# Variants of a minibinder against a Bacillales methyltransferase

The target is a methyltransferase from Bacillales.

Target sequence: MIEFGCGDGNQLKYMNYPNYLGMDISSTSIDICSKMFEKDEAKSFLLYNPKYFINNGYFTSDLVVCLDVLYHITNEDDFWKTLDDIFSCKASFIILYTRITKPEEFVHGIPTIQDRDILNCLSKYEDYKITEIIEQKYIKNCQEQVLLS

Starting binder: GEEEVYDGGGLVDVEERVLEDSLDIRVRWPVDEEIIIKVLEIVEEFPPKMLKMAVREDEAIIRFRKSDKEYFKELLSKLVELAEELQ

Structure prediction before any mutation:
């Protein structure tokens, strides 16, 4: 499993994946995770930067997960590079938990949020198709789970 | 465990650590985009043999099983070569 945006790793305390790679843009998050799971041979952590990250085939997994990351990437080049890197992992399944909005419904004036027509963006990746869009009926944040294969 | 430190007196420090159950490499560098890219390119040559990694903007810790000692020595050698290039 490869996760884009592992955060401080508190959610990982209850996970028992055979092989996990957590990536995050925050060096503080990577320091926390690396210390917390230092003795866990199943968990690796890497500081992610879309400007530095190169995948020549090393970073592969059956599952890639990206939760609440994509709409926080306000720089356009970094957004597309992050998507390219997610799909470069050649996963059998990709789980995106993100805001799904149409242009007329975009949130404006929140400095940490950039809405995009994400379903249209995902169409770039022709080797994958969206198999499910799961609405979060009990969550008021407009986040939806997108499953690709 | 026994530790051996290579100090090239330069920008990149490479440290070997022999632990009870593993062989570790700790490599440190100044924050520089070109240096981190070169480190990552070398690390990617060994994907099926690394037990785990922790990689930051200025440091990587890479762990091997003792049974993978030949891959450990090869990665160590390449990182030492990089350290010597960047003096």
């Amino acid at each position: 499993m490869i996760e884009f945006g592992c955060g401080d790793g508190n959610q990982l305390k209850y996970m028992n994946y055979p092989n996990y790679l957590g990536m995050d843009i925050s060096s503080t998050s990577i320091d926390i995770c690396s210390k917390m799971f230092e003795k866990d041979e199943a968990k690796s952590f890497l500081l992610y930067n879309p400007k530095y990250f190169i995948n020549n085939g090393y970073f592969t997994s059956d599952l890639v997960v990206c939760l609440d990351v994509l709409y926080h990437i306000t720089n356009e080049d970094d957004f597309w590079k992050t998507l390219d890197d997610i799909f470069s992992c050649k996963a059998s399944f990709i789980i995106l938990y993100t805001r799904i909005t149409k242009p007329e419904e975009f949130v404006h004036g929140i400095p940490t949020i950039q809405d995009r027509d994400i379903l249209n963006c995902l169409s770039k990746y022709e080797d994958y198709k969206i198999t499910e869009i799961i609405e979060q009926k009990y969550i008021k944040n407009c986040q939806e789970q997108v499953l690709l294969s | 465990g026994e530790e051996e430190v290579y100090d090239g007196g330069g920008l990149v420090d490479v440290e070997e650590r022999v632990l009870e159950d593993s062989l570790d490499i700790r490599v440190r560098w100044p924050v520089d985009e070109e240096i981190i890219i070169k480190v990552l390119e070398i690390v990617e040559e060994f994907p099926p043999k690394m037990l785990k990694m922790a990689v930051r903007e200025d440091e990587a810790i890479i762990r091997f099983r003792k049974s993978d000692k030949e891959y450990f020595k090869e990665l160590l050698s390449k990182l030492v070569e990089l350290a010597e290039e960047l003096q």

Every structure here is predicted, and every binding outcome is inferred from those structures rather than measured.

1. With V55S in place, predicted binding is far weaker than for the reference (the best design so far, initially the starting binder). V55, on binder strand 4, forms backbone hydrogen bonds with target F45 and L47 and rests against target L46. The variant cannot be placed reliably on the target. Serine keeps the same backbone groups, so the loss probably reflects valine's nonpolar surface and its preference for a strand conformation.

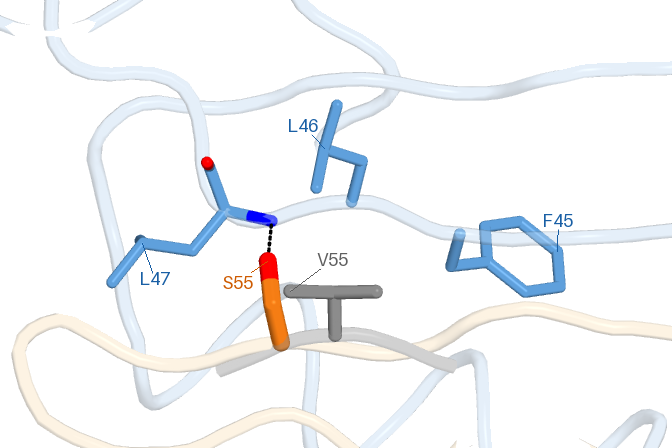
V55S beside target F45, L46 and L47, with the old side chain in gray, the new one in orange and target residues in blue. Each close-up shows one of several predicted models, with close polar atoms joined by dashes; the text follows the consensus of the predictions, so the two can differ.

2. The binder receives R56H+E57Y, and predicted binding declines. In the reference, loop residue R56 forms a salt bridge with target D31, while E57 lies against target L47. The variant has no dependable binding geometry. Histidine is shorter than arginine and may reach the target helix less well, but the two changes cannot be separated.

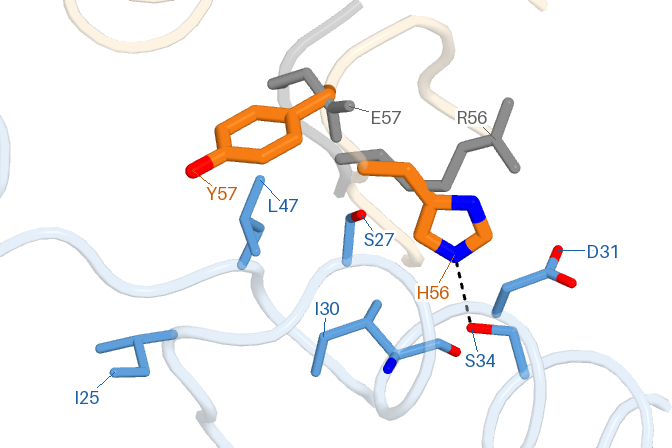
R56H+E57Y near target I30, D31, S34 and L47.

3. Once K52V+A54I is made, the modelled interaction is undermined. K52, on strand 4, hydrogen-bonds to the backbone of target F37, E38, D40 and K43, where a helix gives way to a loop. A54 only grazes target S34 and F45. The variant's placement is uncertain. Valine's side chain cannot donate hydrogen bonds, a plausible cause, although neither change is tested alone.

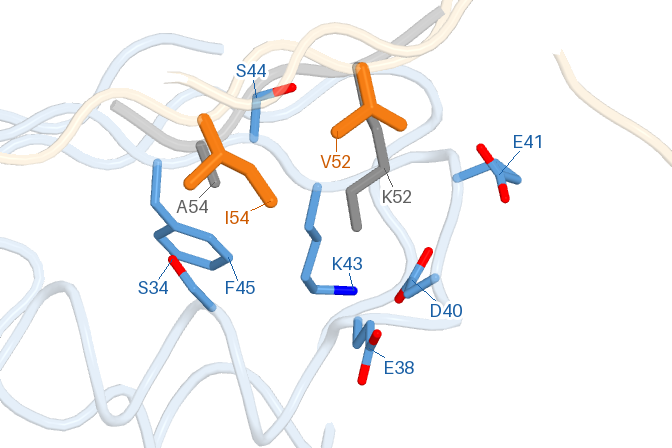
K52V+A54I laid onto the earlier design's pose, near target S34, E38, D40, K43 and F45.

4. With K52D+A54S in place, binding is expected to be far weaker than for the reference, and no convincing complex emerges. Aspartate brings a negative charge toward the target backbone carbonyls that accept hydrogen bonds from lysine, which is likely unfavorable. Serine adds a polar group near target F45, with an unknown share in the result.

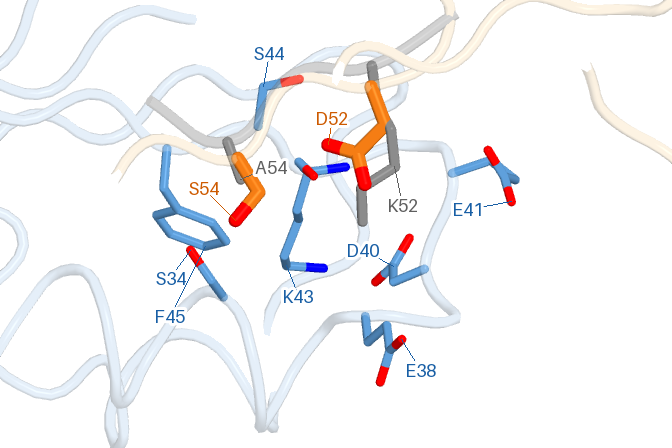
K52D+A54S laid onto the earlier design's pose, near target S34, E38, D40, K43 and F45.

5. The next variant carries K52H+R63E, and the computed outcome is a steep decline. R63, on strand 5, forms a salt bridge with target E41 in the reference. Glutamate would put like charges together there, while histidine is unlikely to reproduce lysine's hydrogen bonds to the same acidic loop. Both explanations are inferences, since the variant has no reliable pose.

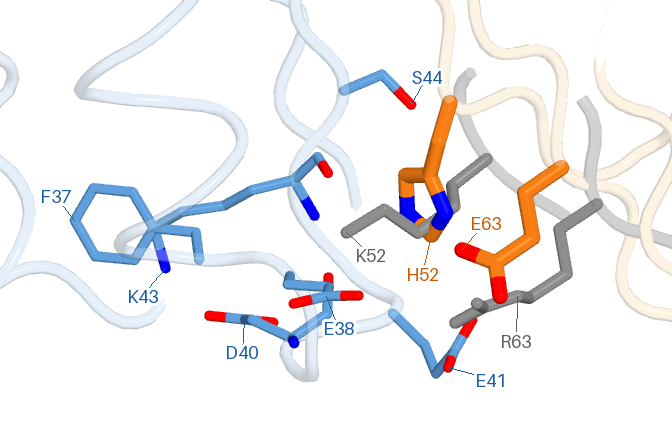
K52H+R63E laid onto the earlier design's pose, near target F37, E38, D40 and E41.

6. Once R56D is made, the predicted interaction is weakened, and the binder's position becomes uncertain. Arginine both lies against target D31 and pairs with its charge. Aspartate offers much less surface to the target helix and probably repels D31.

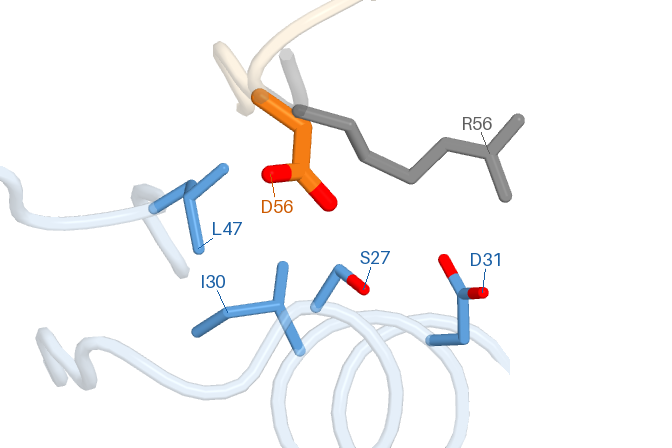
R56D laid onto the earlier design's pose, near target S27, I30, D31 and L47.

7. With E20P in place, predicted binding is about the same as for the reference. Neither glutamate nor proline at this binder loop position makes a lasting contact with the target. Elsewhere, binder P47 loses its contact with target Y58 at no evident cost. The change is not kept.

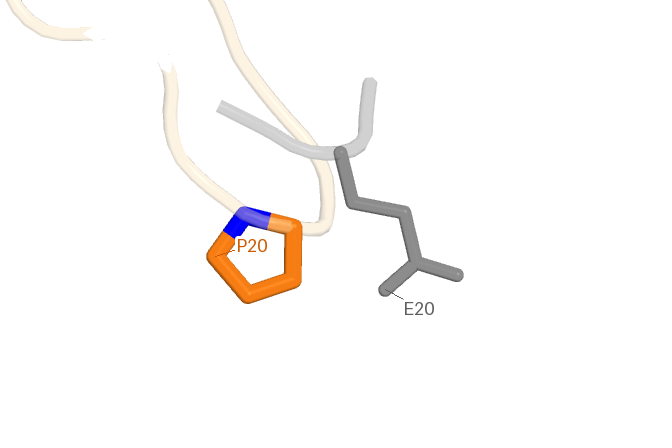
E20P, with no target residue close enough to be drawn.

8. The binder receives E33D+R56P, and modelled binding declines. In the reference, E33 on helix 1 leans on target Y52, and R56 pairs with target D31. The variant yields no trustworthy arrangement. Aspartate shortens the reach toward Y52, while proline removes a long side chain and constrains the binder loop, so either change could be responsible.

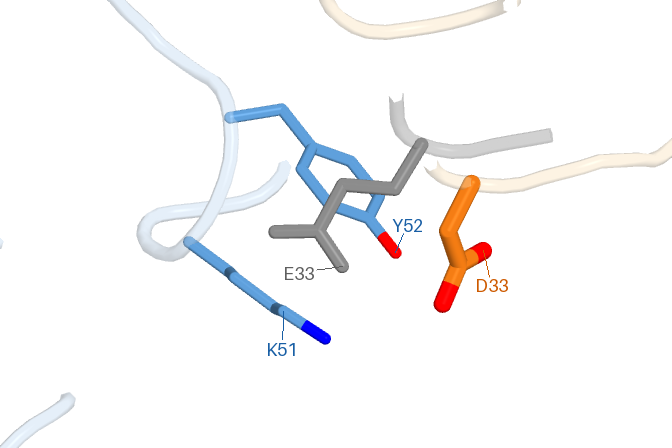
E33D beside target K51 and Y52.

9. Once L51H+K52H is made, the computed interaction is undermined. These strand 4 neighbors meet the same target loop in the reference, L51 against target E41 and K52 against the backbone. The variant's own contacts cannot be assigned with confidence. Its result resembles those of the earlier pairs that remove K52, though L51H may contribute.

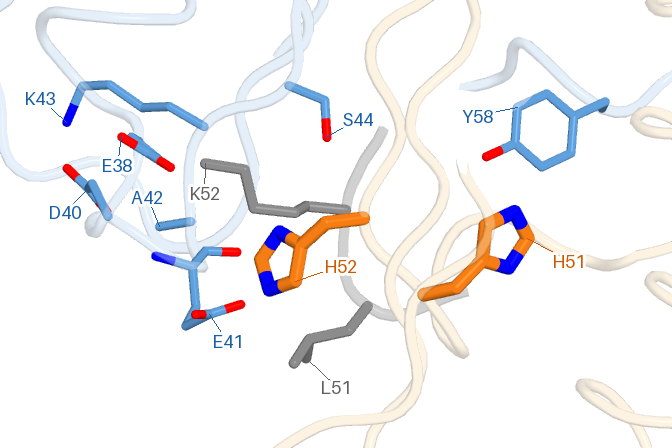
L51H+K52H laid onto the earlier design's pose, near target E38, D40, E41 and K43.

10. With R56W in place, predicted binding is stronger than for the reference. The salt bridge to target D31 gives way to tryptophan packing across target I30, D31 and S34, and binder R63 gains a hydrogen bond to the backbone of target E38. Covering this helix face with a broad ring appears to be worth more than pairing charges. This variant becomes the reference.

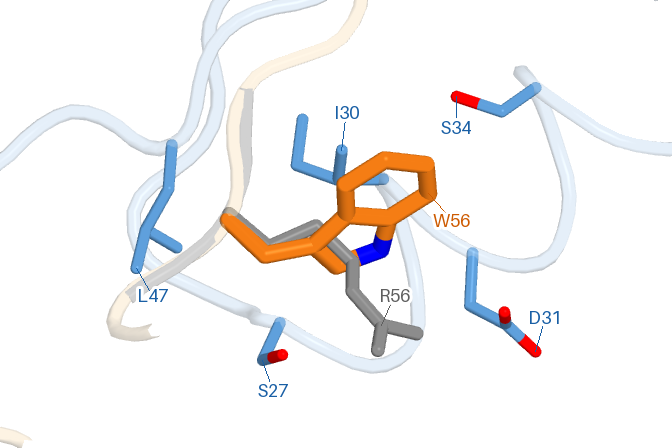
R56W beside target I30, D31 and S34.

11. The next variant adds P47Y+A54I, and the predicted outcome is a large improvement. P47, on helix 1, has no persistent contact in the current reference, whereas tyrosine reaches target L21 and F59. Isoleucine sits against target S34 and F45, which alanine only brushes. Binder E44 also gains contact and a hydrogen bond with target N56, plus a hydrogen bond to the backbone of target G57. Binder M50 and M53 leave target Y58, and K52 loses its bond to the backbone of target K43. Both larger side chains plausibly bury more nonpolar surface, but neither can be credited alone. The variant becomes the reference.

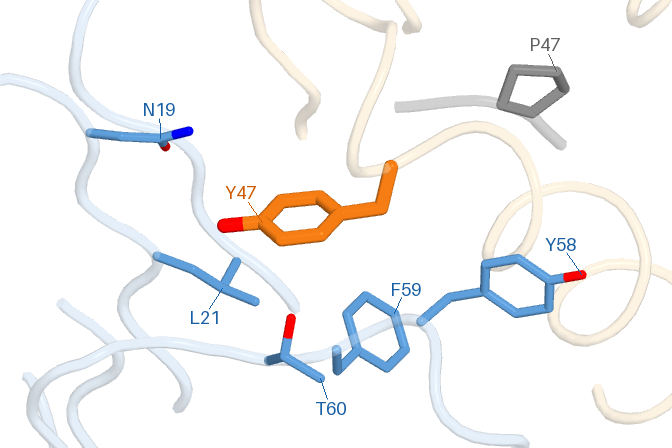
P47Y with the old binder laid onto the new pose, near target L21, Y58 and F59.

12. Once E45F is made, the modelled interaction is preserved. Glutamate and phenylalanine at this helix 1 position both touch target Y58, and binder M53 gains a contact with target L46. An aromatic ring seems to add little here, and the reference stands.

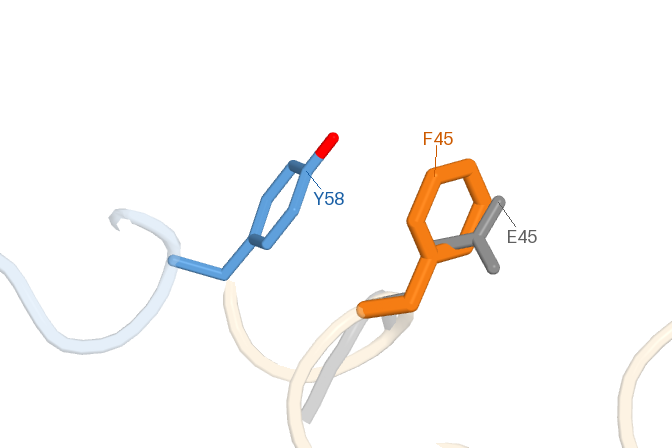
E45F beside target Y58.

13. With Y47L+I54N in place, expected binding is about the same as for the reference. Leucine keeps the contact with target F59 and trades target L21 for Y58. Asparagine stays against target S34 and replaces packing on target F45 with a hydrogen bond to its backbone. Among other shifts, binder K52 regains its bond to target K43 and binder L40 leaves target Y52. The gains and losses may offset each other, and the pair is not kept.

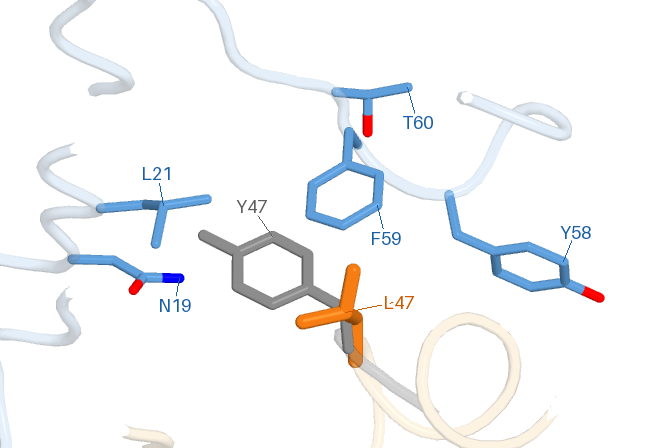
Y47L near target L21, Y58 and F59.

14. The binder receives E41D, with essentially no change in predicted binding. Binder E41, on helix 1, only skims target N56, whereas aspartate forms a hydrogen bond with it. Such a bond may gain little over the bonds both groups can make with water. The reference is retained.

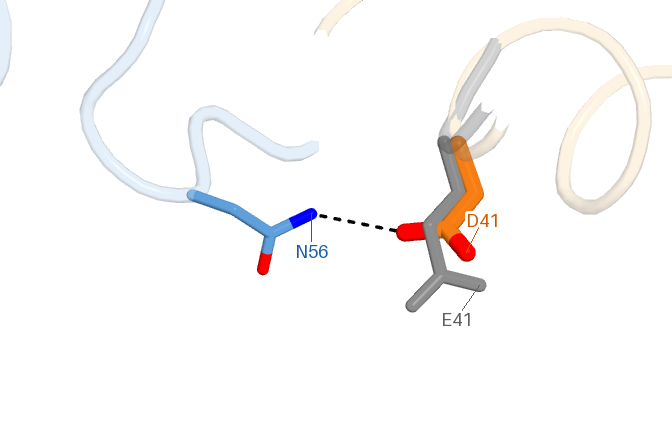
E41D beside target N56.

15. Once M53S is made, the computed interaction stays near that of the reference, although the pose shifts. Methionine lies against target L21 and F59 while its backbone bonds to target S44 and F45. Serine pairs through its backbone with target F45 and L47 and touches target L46. Helix 1 also resettles, with I37 leaving target Y52 and L40 meeting target I54. Continued strand pairing may explain the tolerance. The change is not carried forward.

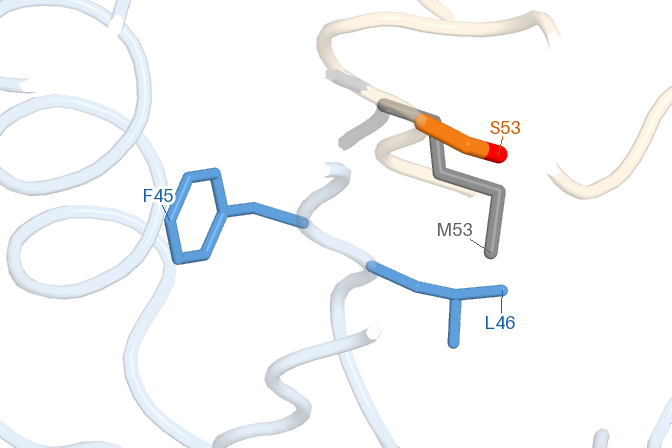
M53S with the old binder laid onto the new pose, beside target F45 and L46.

16. With E44Y in place, predicted binding is about the same as for the reference. E44, on helix 1, nestles among target N55, N56, Y58 and F59, hydrogen-bonding to the N56 side chain and the backbone of N56, G57 and Y58. Tyrosine gives up these bonds and rests on target L46 and F59. Nonpolar burial may compensate, though the contacts do not fully explain why losing this network costs so little. E44 is retained.

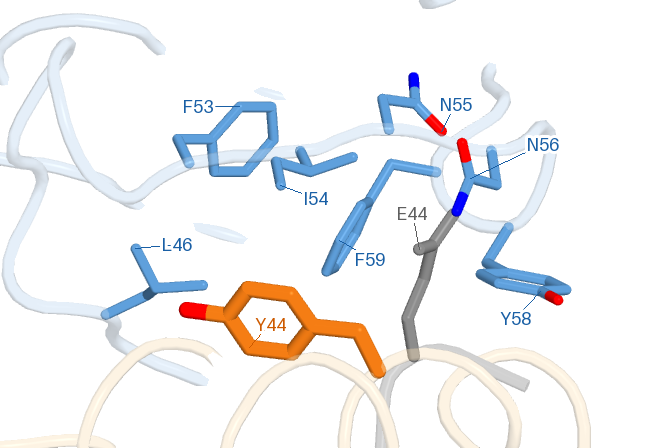
E44Y among target L46, N55, N56, Y58 and F59.

17. The next variant carries L40V+K52W, and modelled binding declines sharply. In the reference, L40 touches target Y52, and K52 bonds to the backbone of target F37, E38 and D40. Neither replacement holds a steady contact. The pose shifts, separating binder I54 from target F45 and binder E57 from target L47, and breaking the hydrogen bond from W56 to target D31. Tryptophan probably fits the lysine site poorly, but L40V may share the cost.

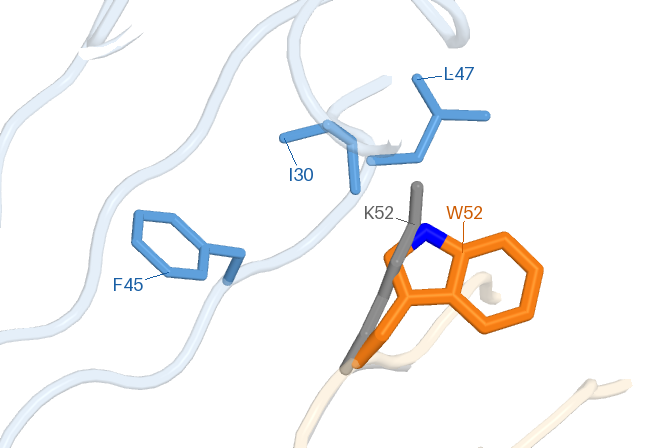
K52W with the old binder laid onto the new pose, near target I30, F45 and L47.

18. Once K52L is made, the predicted interaction is severely undermined. The hydrogen bonds to target F37, E38 and D40 disappear, and in a shifted pose leucine lies against target I30, S34 and F45. Binder I37 and P48 lose target Y52 and Y58, respectively, and binder D21 approaches the like charge of target E38. This single change isolates position 52, and suggests that lysine's ammonium group, capping the carbonyls at the end of the target helix, helps hold the binder in register.

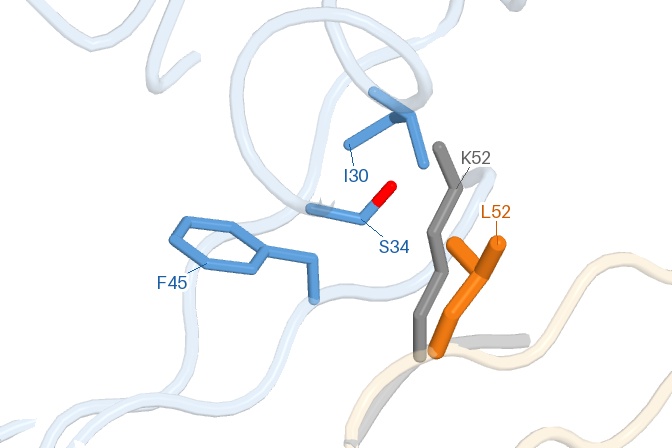
K52L with the old binder laid onto the new pose, near target I30, S34 and F45.

19. With I36L in place, computed binding is about the same as for the reference. Both isomers contact target Y52 from helix 1, so branching seems unimportant here. Small gains elsewhere, such as binder M53 against target L46, accompany losses that include the hydrogen bond from W56 to target D31. The reference stands.

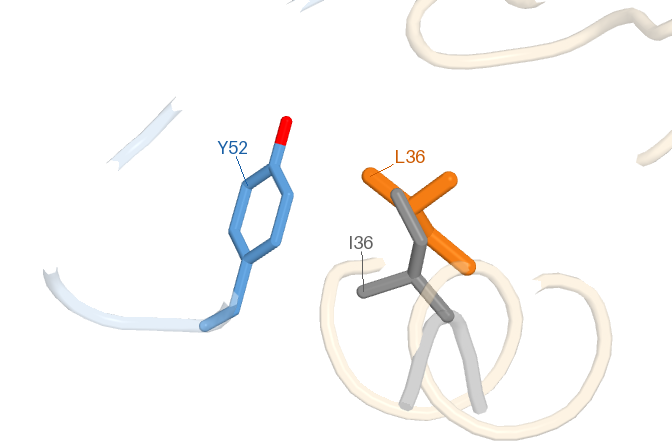
I36L beside target Y52.

The best design is variant 11, which carries P47Y+A54I+R56W and is predicted to bind far better than the starting binder.

Final sequence: GEEEVYDGGGLVDVEERVLEDSLDIRVRWPVDEEIIIKVLEIVEEFYPKMLKMIVWEDEAIIRFRKSDKEYFKELLSKLVELAEELQ

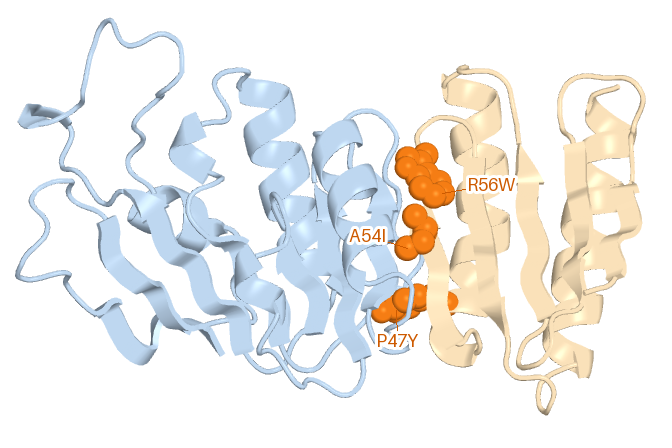
The whole final complex, with the target in pale blue, the binder in pale orange and the side chains of P47Y+A54I+R56W as orange spheres.

The predictions favor a binder whose strand 4 pairs with the target strand at F45 and L47, through the backbones of positions 53 and 55. Valine is strongly preferred to serine at 55, whereas 53 tolerates serine. The clearest side-chain preference is lysine at 52, bonding to the backbone of target F37, E38 and D40: every variant that replaces it fares worse. At 56, tryptophan against target I30 and D31 is favored over arginine, and arginine over aspartate.

Positions 47 and 54 do best, as a pair, with side chains large enough to reach target F59 and target S34 and F45, respectively. Tyrosine with isoleucine serves, as does leucine with asparagine. The rest of helix 1 covers target Y52 and the target loop from N55 to F59, and accepts the single changes tried at 36, 41, 44 and 45 without predicted gain. The models argue against removing K52, placing serine at 55, or putting acidic residues opposite target D31 and, less certainly, the target loop from E38 to E41, where binder R63 supplies a complementary charge.